Biochemist: The target is 2-dehydro-3-deoxy-6-phosphogalactonate aldolase from Gammaproteobacteria, possibly one domain of it, and the site spans helices and adjoining loops. The binder is a nanobody, numbered sequentially along its chain.

Target sequence: MNKLFSQYLQQNPIIAILRGIQPQNCLAISQILYDLGIRIIEVPLNSPNPFISIQRLADTFQHKAIIGAGTVLTDQQVEQVYQAGGKIIIAPNLDLQVGIAAKQRQMLWLPGVFTPSEAFLALNHGADALKIFPAEAISPQTIKAWRTVLPVTSKLIAVGGINHHNIHLYLTYCDGIGIGNGLFNVGDDTATVLNKTKSILQTIN

Starting nanobody: EVQLVESGGGLVQAGGSLRLSCVASGITISDETLAWYRQPPGNERDWVATIIEDETFYADSVKGRFTVSRDNAKNTLYLQMNSLEPEDTATYYCWDEKKKIWGQGTLVTVSS

Predicted starting complex, target first:
């Protein structure tokens, strides 16, 4: 799983965040993202019927993309994502019970961190990557400084406030970017998602 | 009044082909994002294909077998279905994404 995660980030550094996606729309939206080259998709658990969406996505993309959940706050939620077929657990915070639950199920765990102390604690407990959140409140230069002390194999994913104006700044020092509103907002039709996604991908190429 | 009317469904043997039509009235389809959905008996409605301007997107289960297209002069959306399988048995619906309007559906039955 970790090797595949690294390969997908290398091919396309965008993790799609489908906050608010409805189950009836998730396949059409996600197929557009996939056809444009996105390989890592999360459904935040504060979305409508999120486990149904995760199950539909996992059943469709289980061998060609990494599907899972964001805004995962409890070990019980990790189990629910697991039962739905999700493979990646992304959290806004560092909760070791979430991490233990994810690693016991051989899932990817990406806890939210905002300090070097949190980053090292997460890595020491088996985090597969570090979600720097909210990224807009931390400068790319500060992330560069983290790189001087973090293991060279550490994967950094910047999330929060990243758009076509600032994405290059964060990709200089991060291995990936989590994007929500820049790809999908509640109420967006498929044409809007297509155009937004093309715009982001053109900016990083 | 905006309406979508599907036709072309019927009984076909596995391996066969059908072409579904969705005739629109009250809208100009060239300006719309249009999709095909299907509802297998006793199941929920599943996404099949979407056309956005000149770009097309397909569910994995139909990719390579189904082709969505439109004829702006006839104000009609098409779904060409080839290499049909019994699992393709469903009521097929045309959907206008912006207007949030469904057609009434056309039944496709694929026999083995």
């Amino acid at each position: 799983m970790n090797k595949l995660f690294s390969q997908y980030l290398q091919q396309n550094p965008i993790i799609a965040i489908l906050r608010g996606i409805q189950p009836q729309n998730c396949l059409a939206i996600s197929q557009i993202l996939y056809d444009l080259g996105i390989r890592i998709i999360e459904v935040p658990l504060n979305s409508p019927n999120p486990f149904i969406s995760i199950q539909r996505l996992a059943d469709t993309f289980q061998h060609k993309a990494i599907i899972g959940a964001g805004t995962v706050l409890t070990d019980q939620q990790v189990e629910q994502v697991y039962q739905a077929g999700g493979k990646i657990i992304i959290a806004p915070n560092l909760d070791l019970q979430v991490g233990i639950a994810a690693k016991q199920r051989q899932m990817l765990w990406l806890p939210g961190v905002f300090t070097p102390s949190e980053a090292f604690l997460a890595l020491n407990h088996g985090a597969d990557a570090l979600k720097i959140f909210p990224a807009e409140a931390i400068s790319p230069q500060t992330i560069k400084a983290w790189r001087t002390v973090l293991p060279v194999t550490s994967k950094l994913i910047a999330v929060g406030g990243i758009n076509h104006h600032n994405i290059h700044l964060y990709l200089t020092y991060c291995d990936g970017i989590g994007i929500g509103n820049g790809l999908f907002n509640v109420g967006d039709d498929t044409a809007t998602v297509l155009n937004k996604t093309k715009s982001i991908l053109q900016t990083i190429n | 009044e905006v309406q979508l009317v599907e036709s072309g469904g019927g009984l076909v043997q596995a391996g066969g082909s059908l072409r579904l039509s969705c005739v629109a009235s009250g809208i100009t389809i060239s300006d719309e994002t249009l999709a095909w959905y299907r509802q297998p008996p006793g199941n929920e409605r599943d996404w099949v294909a979407t056309i956005i301007e000149d770009e097309t997107f397909y569910a994995d289960s139909v990719k390579g077998r189904f082709t969505v297209s439109r004829d702006n002069a006839k104000n009609t959306l098409y779904l060409q279905m080839n290499s049909l399988e019994p699992e393709d048995t469903a009521t097929y619906y045309c959907w206008d994404e912006k207007k949030k309007i469904w057609g009434q559906g056309t039944l496709v039955t694929v026999s083995s």

Structural biologist: All the structures and binding changes here are computational predictions, not observations. Initially, the nanobody's CDR2 lies against target Ile32, Leu194 and Lys198, while CDR3 meets Asp189 and Thr190. Each variant is built on the incumbent, the best design so far, and compared with it.

Biochemist: Is the variant with histidine in place of both Glu55 and Phe57, and asparagine in place of Glu97, going to bind worse?

Structural biologist: Yes, far worse in the prediction, with no reliable pose. In the incumbent, Glu55 forms a salt bridge with target Lys198, Phe57 rests on Ile32, Asp35 and Leu194, and Glu97 hydrogen-bonds to Thr190. With all three changed, none can be singled out.

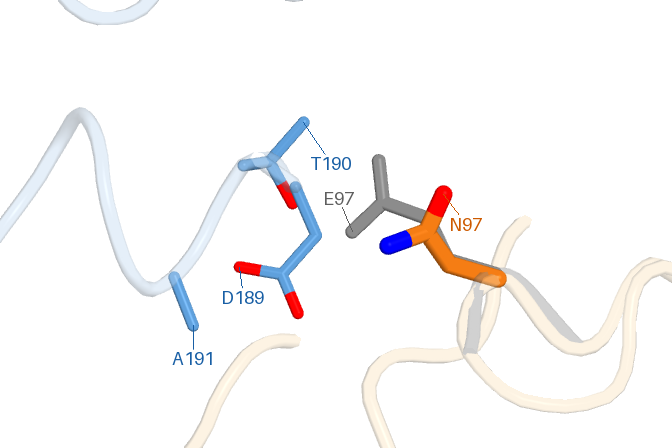
Asparagine in place of Glu97, overlaid on the earlier pose near target Asp189, Thr190 and Ala191, with the old side chain gray, the new orange and the target blue. Throughout, dashed lines are the polar contacts of just the one model drawn; the text counts only contacts that most of the models share.

Biochemist: How does serine in place of Phe57 compare with the incumbent?

Structural biologist: It probably underperforms badly, and the model cannot place it confidently. Serine is presumably too small and polar to replace a ring covering the target's hydrophobic Ile32 and Leu194.

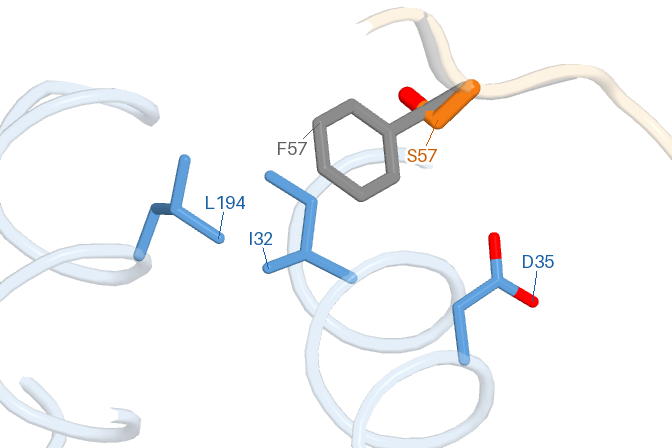
Serine in place of Phe57, overlaid on the earlier pose near target Ile32, Asp35 and Leu194.

Biochemist: Is asparagine in place of Glu97 deleterious on its own?

Structural biologist: Yes, severely so in the model, leaving no dependable pose. This CDR3 glutamate hydrogen-bonds to target Thr190, including its backbone. A neutral amide may be a poorer acceptor there, even though it avoids the like charge of neighbouring Asp189.

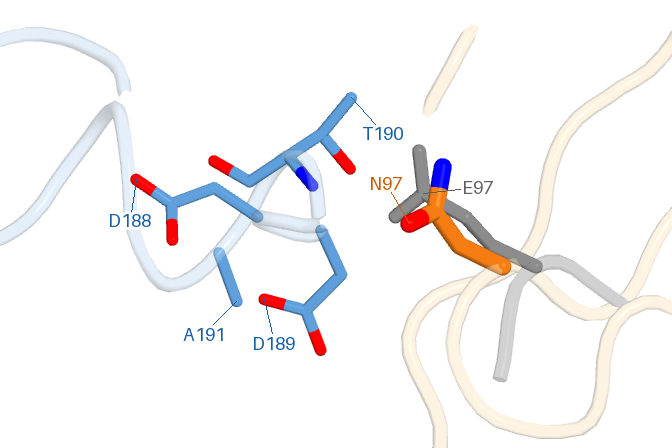
Asparagine in place of Glu97, with target Asp188, Asp189, Thr190 and Ala191.

Biochemist: Does tyrosine in place of Phe57 make the nanobody bind more tightly?

Structural biologist: No, predicted binding is weaker. The ring still meets target Ile32, Asp35 and Leu194, but framework Glu44 loses its salt bridge to target Arg56. Accommodating the hydroxyl may shift the nanobody, although the local contacts show no cause.

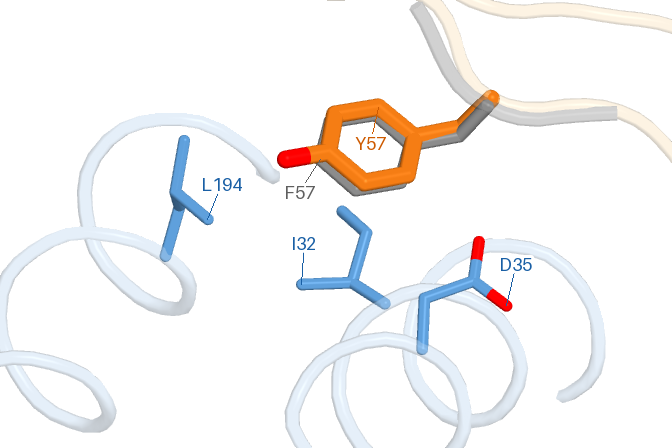
Tyrosine in place of Phe57, with target Ile32, Asp35 and Leu194.

Biochemist: Would tyrosine in place of Glu55 bind better or worse?

Structural biologist: Better, by prediction, so it becomes the incumbent. The salt bridge to target Lys198 gives way to a hydrogen bond, and the ring lies against both that lysine and Leu194. Covering nonpolar surface while keeping a polar link seems worth more than the charge pair.

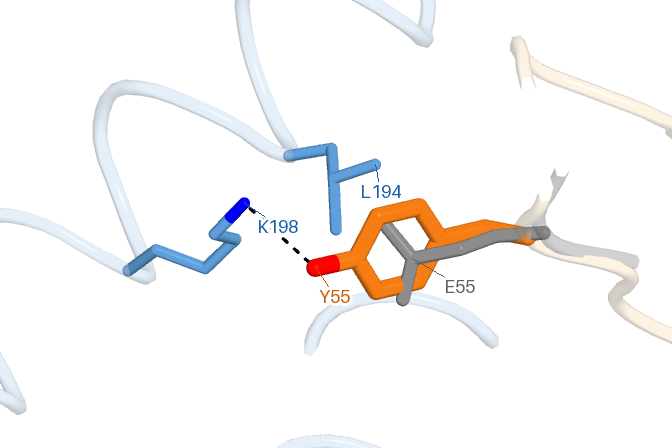
Tyrosine in place of Glu55, with target Leu194 and Lys198.

Biochemist: Is aspartate in place of Thr50 going to bind worse?

Structural biologist: Yes, it is expected to be far worse, and its pose is uncertain. Thr50, in CDR2, only grazes target Thr190. Aspartate may bring an unpartnered charge into the interface.

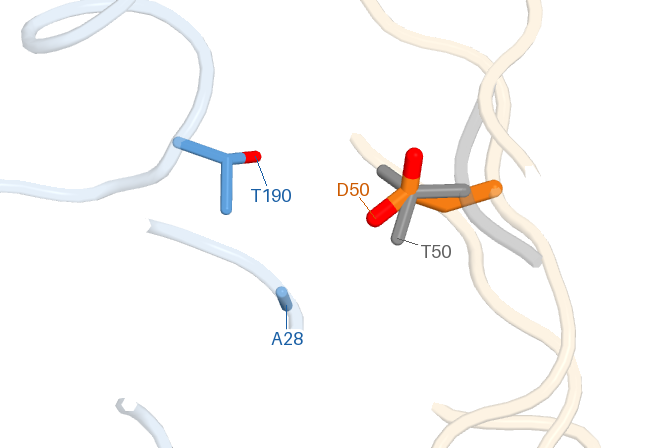
Aspartate in place of Thr50, overlaid on the earlier pose near target Ala28 and Thr190.

Biochemist: How does arginine in place of Tyr55 fare against the incumbent?

Structural biologist: It probably falls far short, and no convincing complex emerges. Arginine removes the ring from target Leu194 and Lys198, and its positive charge would plausibly repel that lysine.

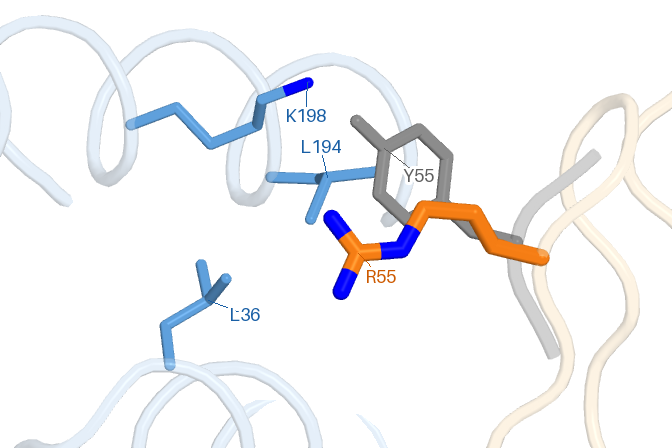
Arginine in place of Tyr55, with target Leu36, Leu194 and Lys198.

Biochemist: Is lysine in place of Thr33 deleterious?

Structural biologist: Yes, it is predicted to be very damaging, with no trustworthy pose. Thr33, in CDR1, lightly brushes target Thr190 and Ala191. There may be little room for a long, charged side chain.

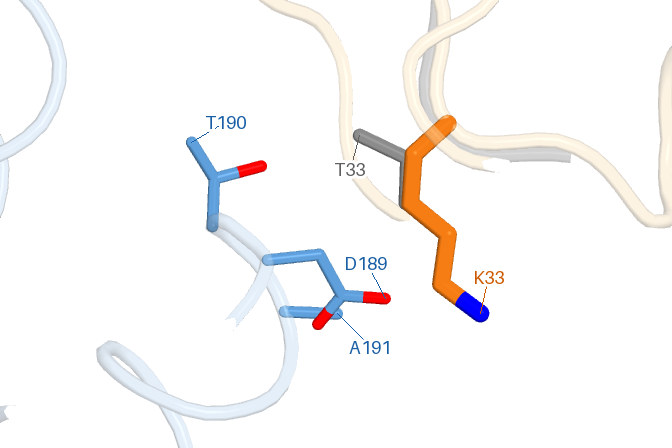
Lysine in place of Thr33, with target Asp189, Thr190 and Ala191.

Biochemist: Does binding tighten with glutamate in place of Tyr55, leucine in place of Phe57 and phenylalanine in place of Lys98?

Structural biologist: No, computed binding is much weaker and the pose unresolved. Both CDR2 rings leave the target surface around Leu194, and CDR3 loses a lysine that skims Asp189. Restoring Glu55 undoes an earlier gain, but the individual costs cannot be separated.

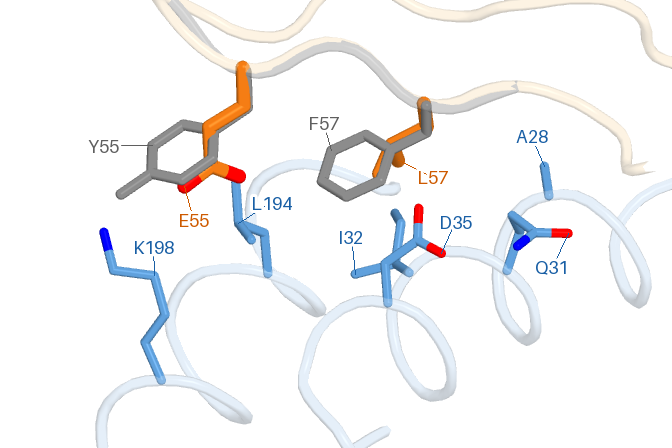
Leucine in place of Phe57 and glutamate in place of Tyr55, overlaid on the earlier pose near target Ile32, Asp35, Leu194 and Lys198.

Biochemist: Would aspartate in place of Tyr55 bind better or worse?

Structural biologist: Far worse, the model says. Aspartate still touches target Leu194 and forms a salt bridge with Lys198, so the contacts hardly explain so large a drop. As with glutamate, charge pairing seems a poor substitute for the broad ring.

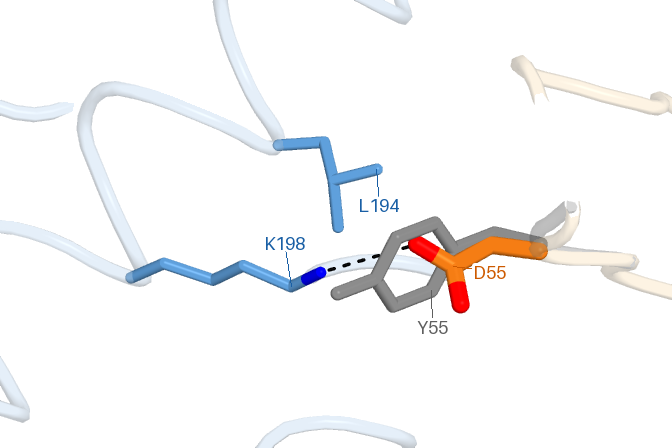
Aspartate in place of Tyr55, with target Leu194 and Lys198.

Biochemist: Is tyrosine in place of Glu97 going to bind worse?

Structural biologist: Yes, much worse by prediction, without a settled pose. Like asparagine, tyrosine removes the carboxylate that hydrogen-bonds to target Thr190, suggesting that this group matters whatever the replacement's size.

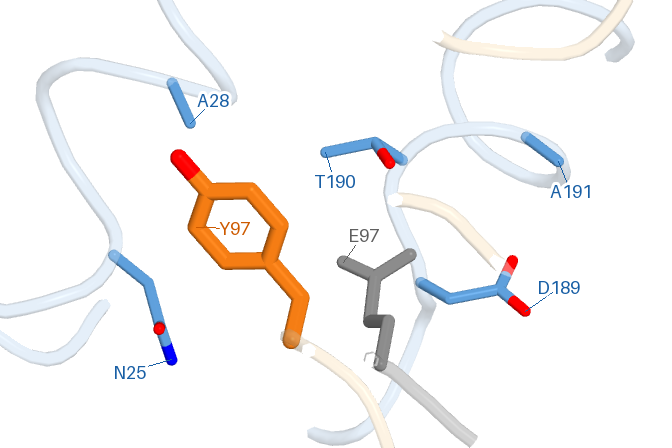
Tyrosine in place of Glu97, with target Asp189, Thr190 and Ala191.

Biochemist: How does arginine in place of Phe57 compare?

Structural biologist: It probably underperforms by a wide margin, and its placement is unreliable. Target Asp35 offers an opposite charge, but Ile32 and Leu194 appear to need the nonpolar ring more.

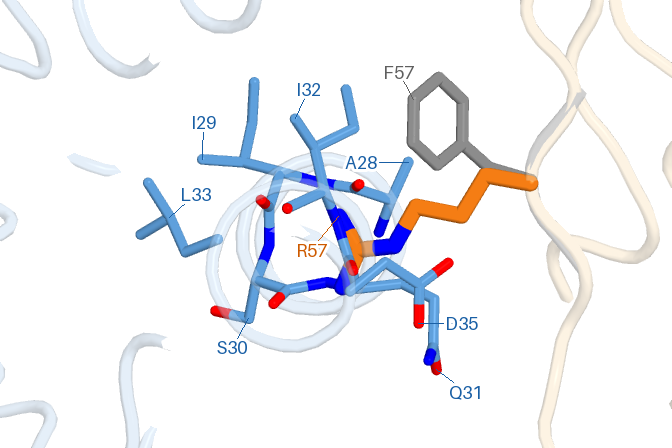
Arginine in place of Phe57, overlaid on the earlier pose near target Gln31, Ile32 and Asp35.

Biochemist: Is it deleterious to put isoleucine in place of Thr33, valine in place of Ile52 and aspartate in place of Ala59?

Structural biologist: Yes, strongly so in the prediction, and no firm pose is found. Ile52 sits against target Thr190, Ala191 and Leu194, where the shorter valine might leave a gap. But position 33 also loses a hydroxyl near Thr190, and Ala59, which has no steady contact, gives way to a charge. Any of these could contribute.

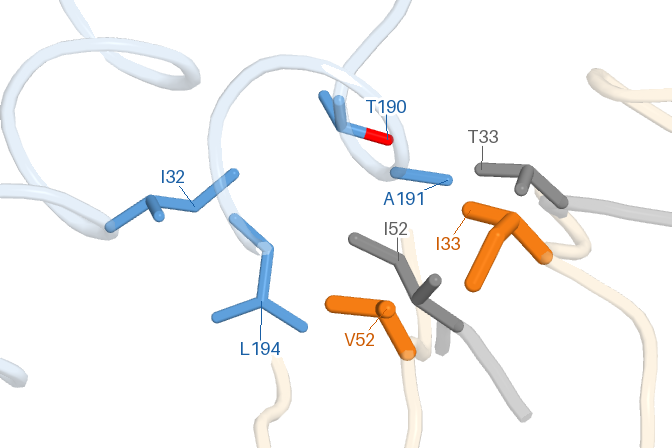
Valine in place of Ile52 and isoleucine in place of Thr33, with target Ile32, Thr190, Ala191 and Leu194.

Biochemist: Is binding tighter with serine in place of Glu32, leucine in place of Glu53 and aspartate in place of Tyr55?

Structural biologist: No, modelled binding is far weaker. Nanobody positions 32 and 53 make no lasting target contact before or after, while Asp55 again meets Leu194 and pairs with Lys198. That mutation alone gives a large loss, and the others do not rescue it.

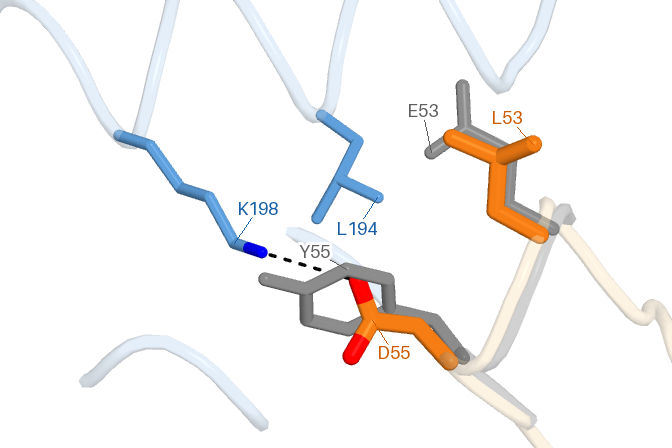
Aspartate in place of Tyr55 and leucine in place of Glu53, with target Leu194 and Lys198.

Biochemist: Would serine in place of Thr33 bind better or worse?

Structural biologist: Better in the model, making it the new incumbent. Both residues just brush target Thr190 and Ala191, so the contacts leave the gain unexplained. Dropping a methyl while keeping the hydroxyl may ease a tight spot, consistent with lysine's poor showing.

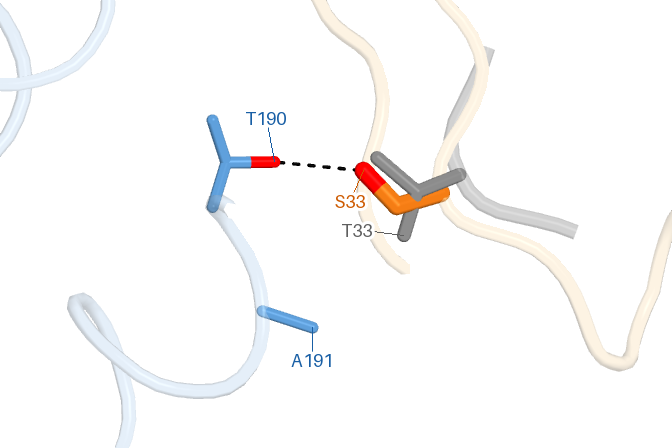
Serine in place of Thr33, with target Thr190 and Ala191.

Biochemist: Is the variant with glycine in place of Glu53, aspartate in place of Glu97 and arginine in place of Lys99 going to bind worse?

Structural biologist: No, it is predicted to bind better, and all three mutations are kept. Asp97 retains the contact with target Asp189 and the hydrogen bonds to Thr190, while positions 53 and 99 still lack steady contacts. Elsewhere, Phe57 leaves target Leu194, nanobody Asp60 leaves target Thr60, and Lys63 loses its salt bridge to target Asp35. These changes do not explain the gain, and no single mutation can claim it.

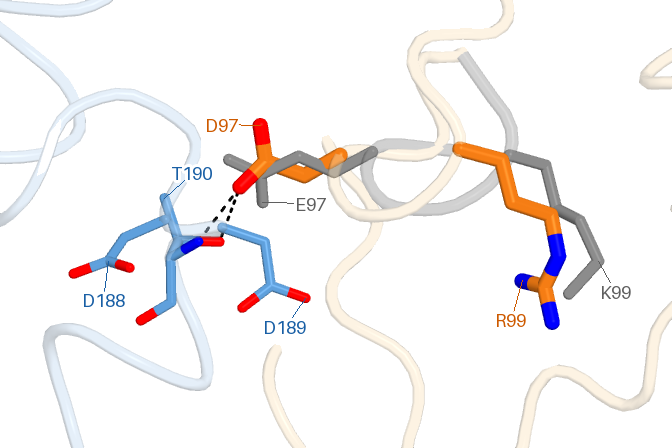
Aspartate in place of Glu97 and arginine in place of Lys99, with target Asp188, Asp189 and Thr190.

Biochemist: Which design is best overall?

Structural biologist: That last variant, carrying Ser33, Gly53, Tyr55, Asp97 and Arg99. It is predicted to bind far better than the start, with a confidently modelled interface in which Ser33 now hydrogen-bonds to target Thr190.

Final nanobody: EVQLVESGGGLVQAGGSLRLSCVASGITISDESLAWYRQPPGNERDWVATIIGDYTFYADSVKGRFTVSRDNAKNTLYLQMNSLEPEDTATYYCWDDKRKIWGQGTLVTVSS

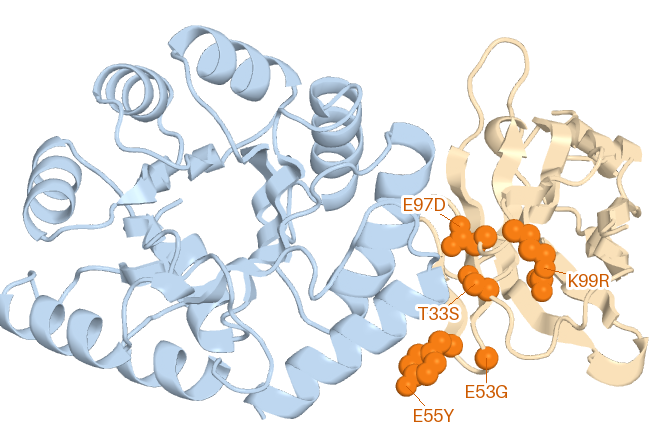
The whole final complex, with the target pale blue, the nanobody pale orange and the side chains that differ from the start as orange spheres.

Biochemist: What does this target want from a binder?

Structural biologist: The predictions favor two aromatic rings in CDR2: tyrosine at 55 against target Leu194 and Lys198, and phenylalanine at 57 against Gln31, Ile32 and Asp35. Around target Thr190, they favor a carboxylate at 97, a small hydroxyl-bearing residue at 33, and probably the existing Ile52.

The framework also contributes, though these positions are untested: Trp47 rests on target Leu27, Ala28 and Gln31, while Glu44 and Asp60 pair with target Arg56 and Lys64.

The predictions argue against charge at 55, serine, arginine or even tyrosine at 57, and asparagine or tyrosine at 97. Avoid lysine at 33 and aspartate at 50 too, however lightly the original residues touch the target.